Researcher: The target is a MarR family transcriptional regulator from Pseudomonadota, possibly one domain of it: MQDYETDAREDDRLELRTWLRLITCCNLMEREIRVRLRDSATVTLPQFDLLAVLARAPDGLVMGDISRRLMVTNGNVTALVDRLVREGLLVREVNPRDRRALVVRLSEQGWHVFHTVAPAHSEWIDELMRQIPRDKVEALYDLLADLKLSVSEARTG

The starting design is an 80-residue minibinder: MTRLERELEALYNEYAPYLTEGQRAFIRQQMDHAVDVNADWFGPGDEDDEDGSEAERKARKSFRKEVLAKIYRFLMLFLQ

Backbone model:
Amino acid sequence: MQDYETDAREDDRLELRTWLRLITCCNLMEREIRVRLRDSATVTLPQFDLLAVLARAPDGLVMGDISRRLMVTNGNVTALVDRLVREGLLVREVNPRDRRALVVRLSEQGWHVFHTVAPAHSEWIDELMRQIPRDKVEALYDLLADLKLSVSEARTG
Amino acid sequence: MTRLERELEALYNEYAPYLTEGQRAFIRQQMDHAVDVNADWFGPGDEDDEDGSEAERKARKSFRKEVLAKIYRFLMLFLQ
Repeated sequence: MQDYETDAREDDRLELRTWLRLITCCNLMEREIRVRLRDSATVTLPQFDLLAVLARAPDGLVMGDISRRLMVTNGNVTALVDRLVREGLLVREVNPRDRRALVVRLSEQGWHVFHTVAPAHSEWIDELMRQIPRDKVEALYDLLADLKLSVSEARTG
Repeated sequence: MTRLERELEALYNEYAPYLTEGQRAFIRQQMDHAVDVNADWFGPGDEDDEDGSEAERKARKSFRKEVLAKIYRFLMLFLQ
């Protein structure tokens, strides 16, 4: 069986197939990470992503900043944060620099979970790319940088 | 079967006869991914579950609508 993004002979829309291949690769990597998290950790992938975002902001973030960094809607972030606060991984508190604002930050248990999972997550990424020669990983990285710039230059808004 | 899963299957079945095998495989992979993402974000409940909070039900509905719109865009792209 041939997938659509691979069959160049039957479709001359290379850019479209490249975009679909990028989507497929991201989804496959996420699936493999999801399986590994399920087998070895107490958090799901978006829960880990939220912990990682907050780990880079120890003083905490307001909900809008979290939503922006995760690139998801405020509604989705609210539901996720509420769950993790109930589970003891996050806390809501008054911003120490502005007592009129509320921030979300990692609890002590949240930090513990993050520090347990983060090294494993990094190793899983290495494992998923192990079959690719180092020089090709570097070339891919450079091509993705080119794509990022091309998309930025093409923005209409 | 959740509401998300039922509506995705209904949409798939409507258009699957007009797709190539490769296109069907791509759409199926996108649907399976969306179901996994939904479970990761919200857990095992369903949009129609009265036990969930209003915020959770609203978020599940928003995600479902976004996913269905995305799948529909891929279907239209393939069908011109």

How does it sit?

Modeller: All structures and binding outcomes here are computed predictions, not measurements. On the binder's second helix, Phe26 meets target Leu20, Gln30 and His33 hydrogen-bond to target Asn27, and Asp40, Trp41 and Phe42 lie against target Arg34, Pro46 and Ala79, respectively. Its third helix sets Phe74, Leu77 and Phe78 on a hydrophobic patch around target Leu16, Leu20 and Ile23.

Researcher: Take that as the working design. What about the binder substitutions Trp41Met/Gly52Gln/Ala55Ile? Only Trp41 has steady contacts, with target Pro46, Val72, Asn76 and Leu80.

Modeller: Predicted affinity is essentially unchanged, so the working design stays. Methionine keeps all those partners except Val72, suggesting the large ring is dispensable.

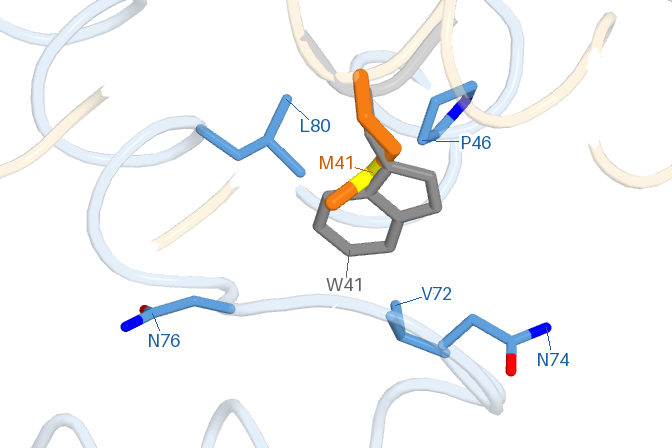
Trp41Met near target Pro46 and Val72, with the old side chain gray, the new orange and target residues blue. Here and below, any dashes link polar atoms that lie close in one sampled model; the text follows the consensus of the predictions, so the two can differ.

Researcher: And Gln29Val/Phe74Asn/Leu77Ile? Gln29 grazes the target, Phe74 covers target Trp19, Leu20 and Ile23, and Leu77 meets target Leu16.

Modeller: This candidate is far inferior by the score. Ile77 retains its partner, but Asn74 only brushes target Leu20. Lost hydrophobic packing is a likely contributor.

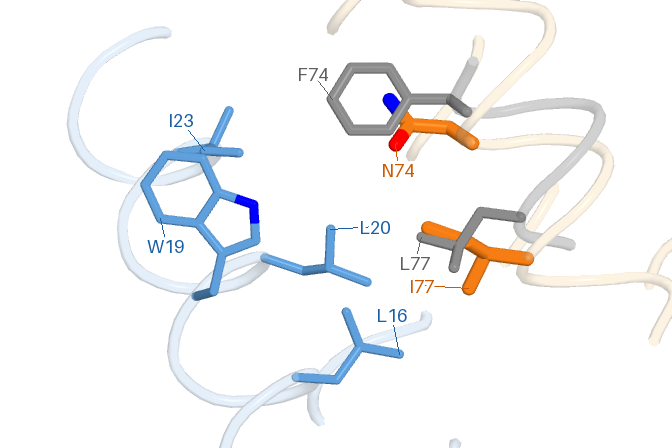
Leu77Ile and Phe74Asn beside target Leu16, Trp19, Leu20 and Ile23.

Researcher: Phe26Pro/Glu66Ala/Leu77Glu? Phe26 and Leu77 rest on target Leu20 and Leu16, while Glu66 skims target Thr73.

Modeller: These are expected to reduce affinity sharply. No reliable placement emerges; proline may disrupt the helix, and glutamate probably suits the hydrophobic patch poorly.

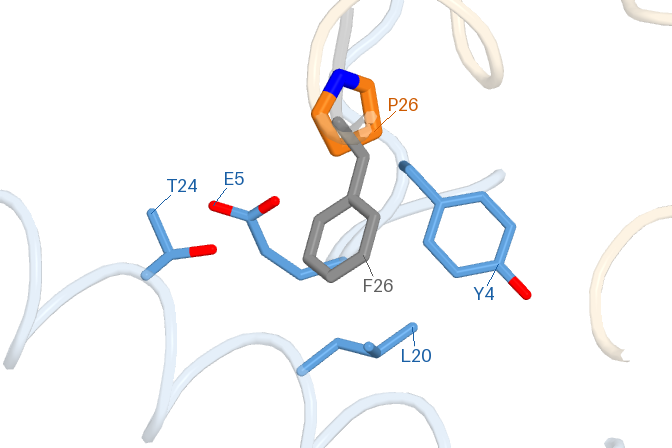
Phe26Pro near target Tyr4 and Leu20.

Researcher: Asp40Gln/Glu66Arg/Gln80Val? Asp40 has a salt bridge with target Arg34 and a backbone hydrogen bond with target Thr44. The others make only glancing contact.

Modeller: Much inferior by the score, and the binding arrangement is uncertain. Neutral glutamine cannot form the salt bridge, which may contribute.

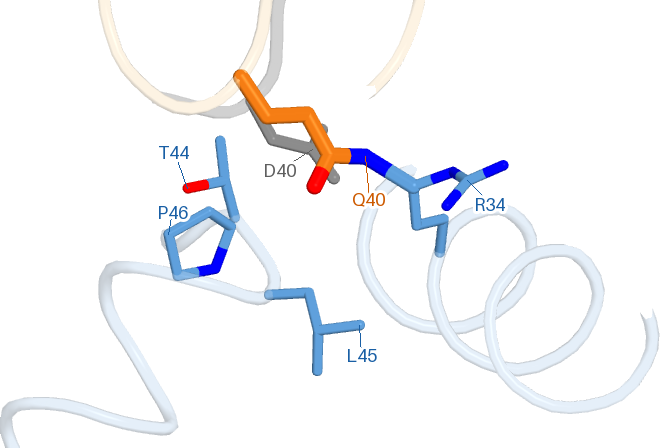
Asp40Gln near target Arg34 and Thr44.

Researcher: Asp40Trp/Phe42Pro/Phe78Met? Besides that aspartate, this changes Phe42, which contacts target Ala79 and Arg83, and Phe78, on target Tyr4 and Leu20.

Modeller: Expected affinity is greatly reduced. There is no dependable complex to inspect, but both the lost charge and a proline in the helix are plausible causes.

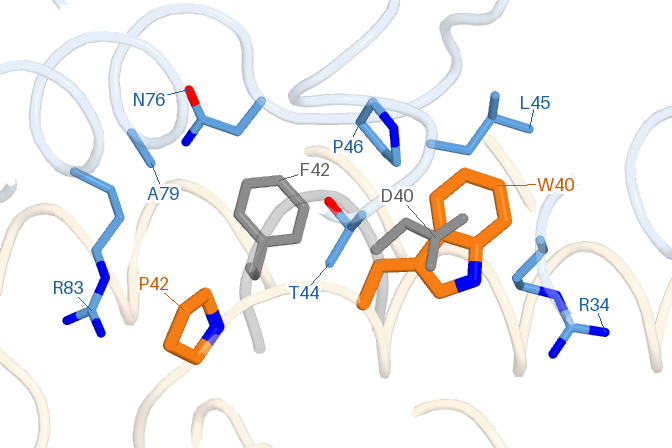
Asp40Trp and Phe42Pro with target Arg34, Ala79 and Arg83.

Researcher: Gly22Thr/Trp41Ile/Phe78Leu? Gly22 grazes target Gln2 and Tyr4, while the two rings sit by target Pro46 and Leu20.

Modeller: About level by the score, and not adopted. Ile41 packs much as methionine does, while Leu78 only skims target Arg13 and Leu20. Smaller hydrophobic residues seem tolerable here.

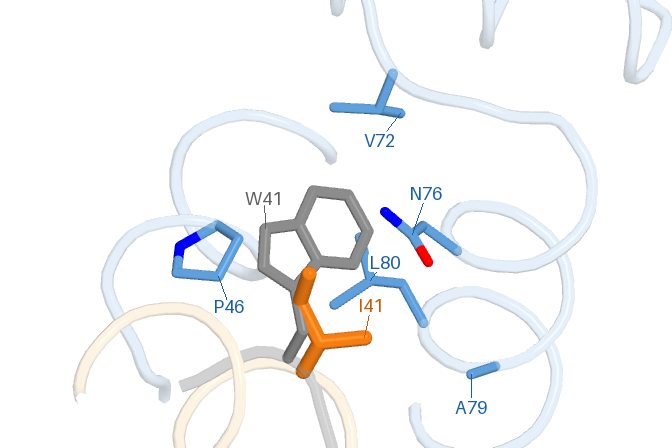
Trp41Ile beside target Pro46, Asn76 and Leu80.

Researcher: Glu21Lys/Asp40Glu/Gln80Asp? Glu21 has no steady partner, Asp40 pairs with target Arg34, and Gln80 brushes target Arg13.

Modeller: This is expected to reduce affinity. Glu40 still packs there but loses the salt bridge and backbone hydrogen bond, so side-chain length may matter alongside charge.

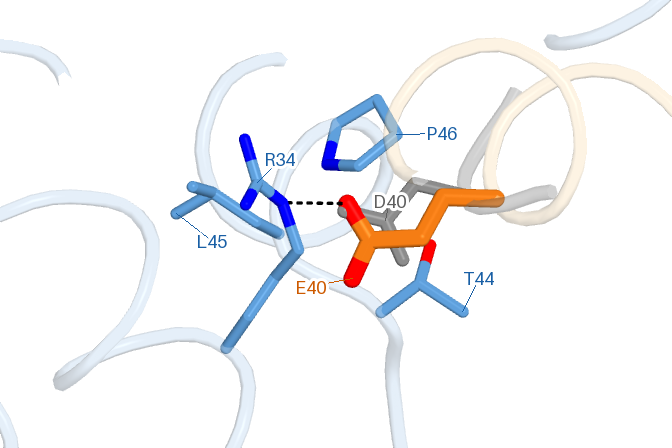
Asp40Glu beside target Arg34, Thr44 and Pro46.

Researcher: Gln30Asn/Val37Thr/Ala55Ile? Gln30 hydrogen-bonds to target Asn27, Val37 skims target Arg34, and Ala55 has no lasting contact.

Modeller: This is expected to enhance affinity and becomes the working design. Asn30 keeps the bond, Ile55 reaches target Thr78, and binder His33 switches its hydrogen bond to target Glu30. The added packing may help, though Ala55Ile brings no net gain in the earlier combination.

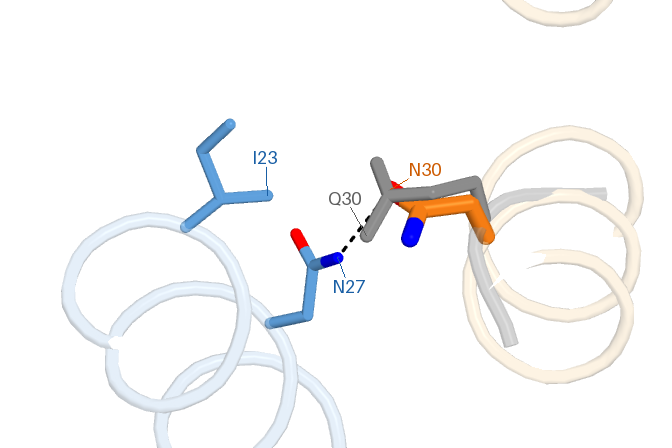
Gln30Asn near target Ile23 and Asn27.

Researcher: From there, His33Tyr/Thr37Val/Ile55Ser? The old residues contact target Asn27 and Glu30, Arg34 lightly, and Thr78, respectively.

Modeller: By the score, it is far inferior. Tyr33 keeps both partners and Val37 its light touch, but Ser55 lets go of the target, perhaps because it is too small.

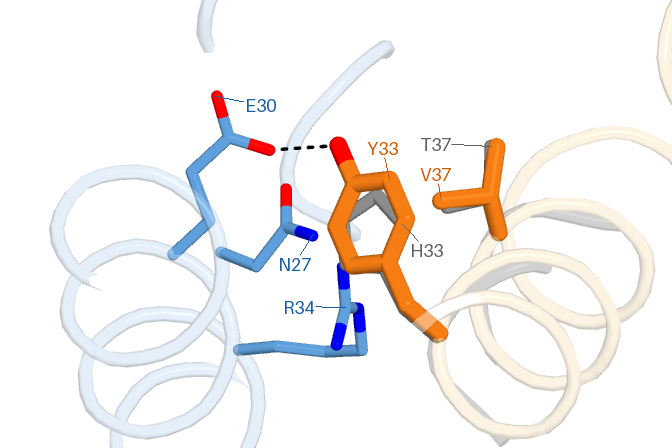
His33Tyr and Thr37Val with target Asn27, Glu30 and Arg34.

Researcher: Gln29Lys/Ile55Asp/Phe74Ile? Gln29 now hydrogen-bonds to target Asn27, Ile55 meets target Thr78, and Phe74 covers target Leu20 and Ile23.

Modeller: A large reduction in affinity is expected. None of the new residues holds a steady contact, so the cost may be shared.

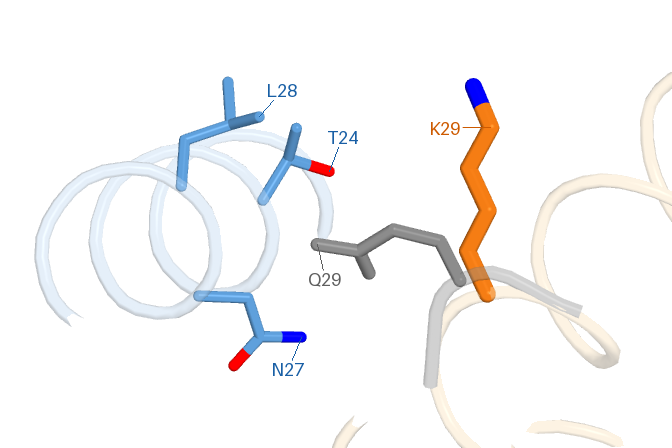
Gln29Lys near target Thr24, Asn27 and Leu28.

Researcher: Asn30Asp/Ile55Thr/Gln80Met? Their current target partners are Asn27, Thr78 and, faintly, Arg13.

Modeller: The candidate is inferior by the score. Asp30 and Thr55 keep their partners, although binder Gln29 stops packing against target Asn27. The contacts offer no clear explanation.

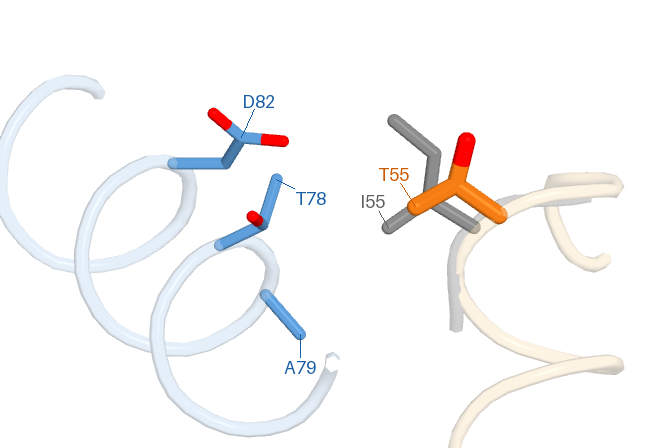
Ile55Thr beside target Thr78, Ala79 and Asp82.

Researcher: Glu56Lys/Leu77Glu/Phe78Met? Glu56 has no steady partner, while Leu77 and Phe78 lie against target Leu16 and Leu20.

Modeller: Predicted affinity is reduced. Glu77 only grazes target Arg13 and Leu16, and Met78 loses steady contact, probably leaving the hydrophobic patch less covered.

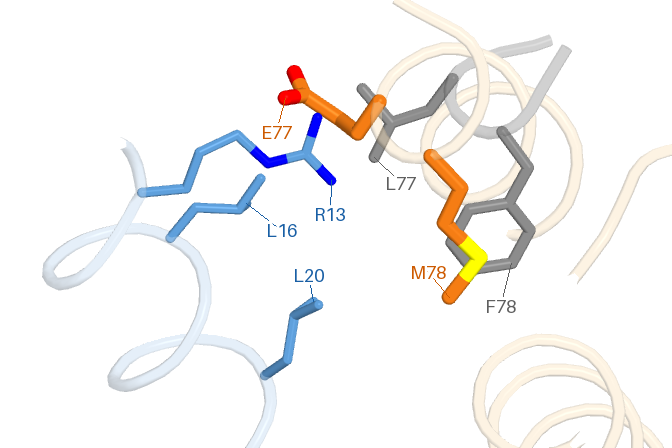
Leu77Glu and Phe78Met with target Arg13, Leu16 and Leu20.

Researcher: Glu66Arg/Phe74Tyr/Gln80Glu? Only Phe74 is closely engaged, with target Leu20 and Ile23.

Modeller: Expected affinity is about the same, leaving the working design in place. Tyr74 rests against target Trp19 and Ile23, suggesting that either aromatic ring serves.

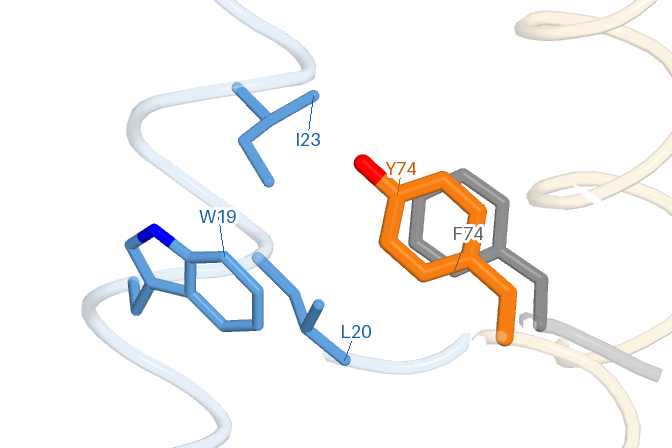
Phe74Tyr beside target Trp19, Leu20 and Ile23.

Researcher: Gln29Arg/Glu56Lys/Leu77Arg? Gln29 bonds to target Asn27, Glu56 is free, and Leu77 touches target Leu16.

Modeller: This is greatly inferior by the score, with no trustworthy placement. Arg77 would bring positive charge near target Leu16 and Arg13, a possible mismatch with both.

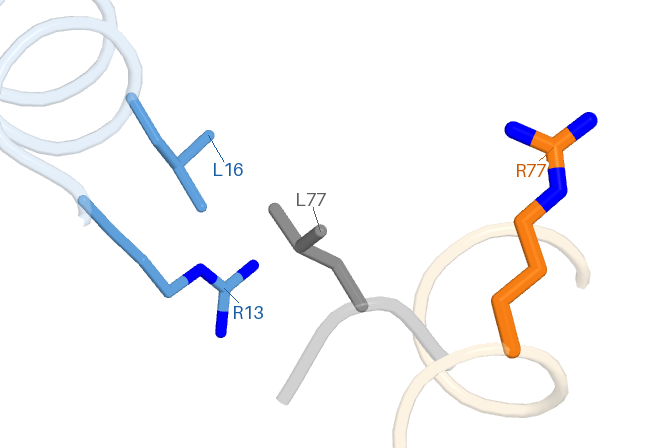
Leu77Arg, laid onto the working design's pose, near target Arg13 and Leu16.

Researcher: Asn30Asp/Trp41Phe/Glu56Asp? Asn30 bonds to target Asn27, Trp41 occupies the site around target Pro46, and Glu56 lacks a partner.

Modeller: Together they are expected to reduce affinity. Asp30 and Phe41 preserve their contacts, but binder Ile55 leaves target Thr78. Both candidates with Asn30Asp are inferior, hinting that a neutral amide fits better, though neither isolates it.

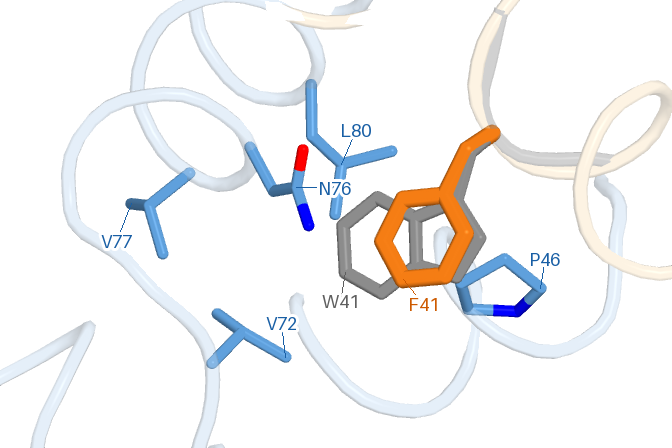
Trp41Phe among target Pro46, Val72, Asn76 and Leu80.

Researcher: Asp40Asn/Glu56Leu/Leu77Phe? Asp40 pairs with target Arg34, Glu56 is unengaged, and Leu77 sits on target Leu16.

Modeller: Modelled affinity is steeply reduced. Phe77 still meets its partner, and Asn40 keeps the packing and backbone bond but lacks the salt bridge. Since asparagine resembles aspartate in shape, charge is the likely issue.

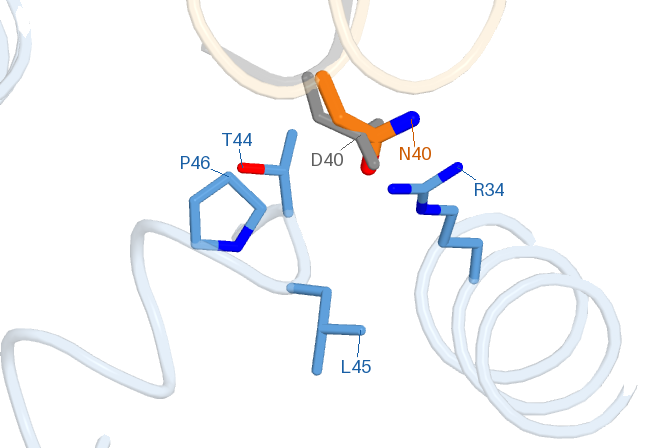
Asp40Asn near target Arg34 and Thr44.

Researcher: Trp41Met/Gly52Gln/Ala59Gly? Trp41 contacts target Pro46, Val72, Asn76 and Leu80, Gly52 is free, and Ala59 skims target Gly75, Asn76 and Ala79.

Modeller: Superior by the score, this becomes the working design. Met41 retains only target Pro46 and Asn76, and the others gain nothing, so their contacts don't explain it. Glycine might allow a closer approach, but its effect is not isolated.

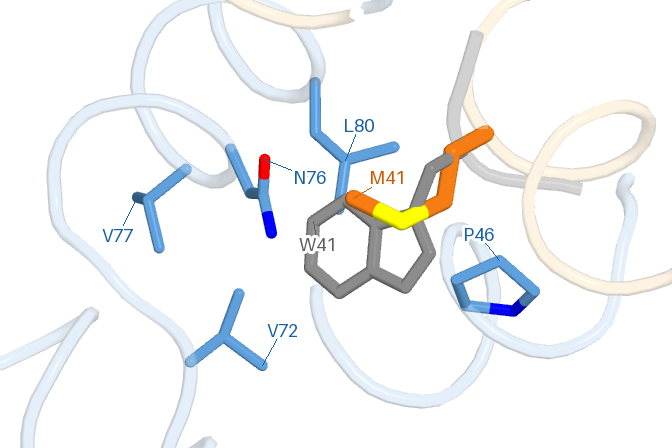
Trp41Met beside target Pro46, Asn76 and Leu80.

Researcher: Gly43Ser/Phe63Ile/Phe78Gln? Gly43 brushes target Arg83, Phe63 has packing and a backbone hydrogen bond with target Asn76, and Phe78 covers target Leu20.

Modeller: These substitutions are expected to reduce affinity severely. No convincing complex forms, possibly because removing both rings sacrifices too much packing.

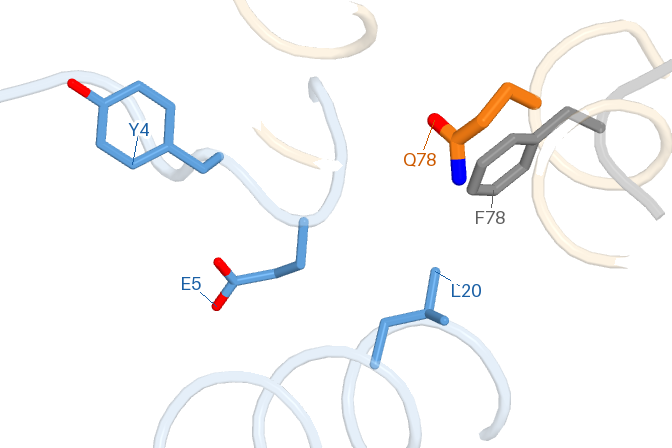
Phe78Gln near target Tyr4 and Leu20.

Researcher: Which design comes out best overall?

Modeller: The one carrying Gln30Asn/Val37Thr/Trp41Met/Gly52Gln/Ala55Ile/Ala59Gly, superior to the start by the score and with a confidently predicted interface: MTRLERELEALYNEYAPYLTEGQRAFIRQNMDHAVDTNADMFGPGDEDDEDQSEIERKGRKSFRKEVLAKIYRFLMLFLQ

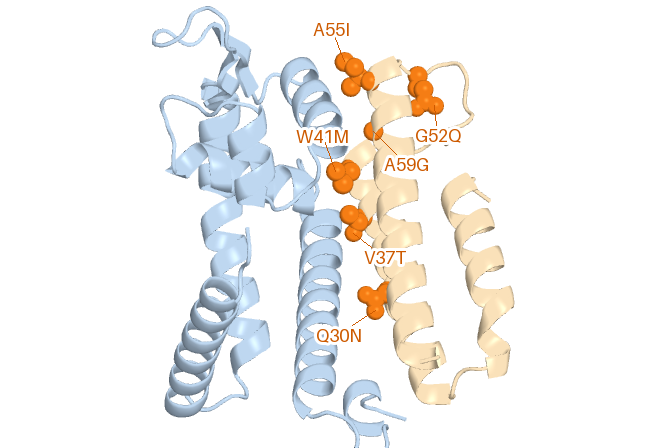
The final complex, with the target pale blue, the binder pale orange and side chains that differ from the start as orange spheres.

Researcher: What does this target want from a binder?

Modeller: The predictions favor aspartate at binder position 40, apparently for both its charge and its reach to target Arg34. Against the target's hydrophobic patch they favor Phe26, an aromatic residue at 74, leucine at 77, and phenylalanine or perhaps leucine at 78. Binder Asn30 and His33 supply hydrogen bonds to target Asn27 and Glu30.

Position 41 accepts a smaller hydrophobic side chain such as methionine, while binder Phe42, Ile55 and Phe63 cover the target helix bearing Asn76, Thr78 and Ala79. The final model also pairs binder Glu56, Ser62 and Glu66 with target Arg86, Thr73 and Asn76, respectively.

Because the substitutions come in groups, individual preferences remain inferences. Still, the predictions favor avoiding replacements for Asp40, prolines in the second helix, small polar residues at 55, and charged or amide side chains at 74, 77 and 78.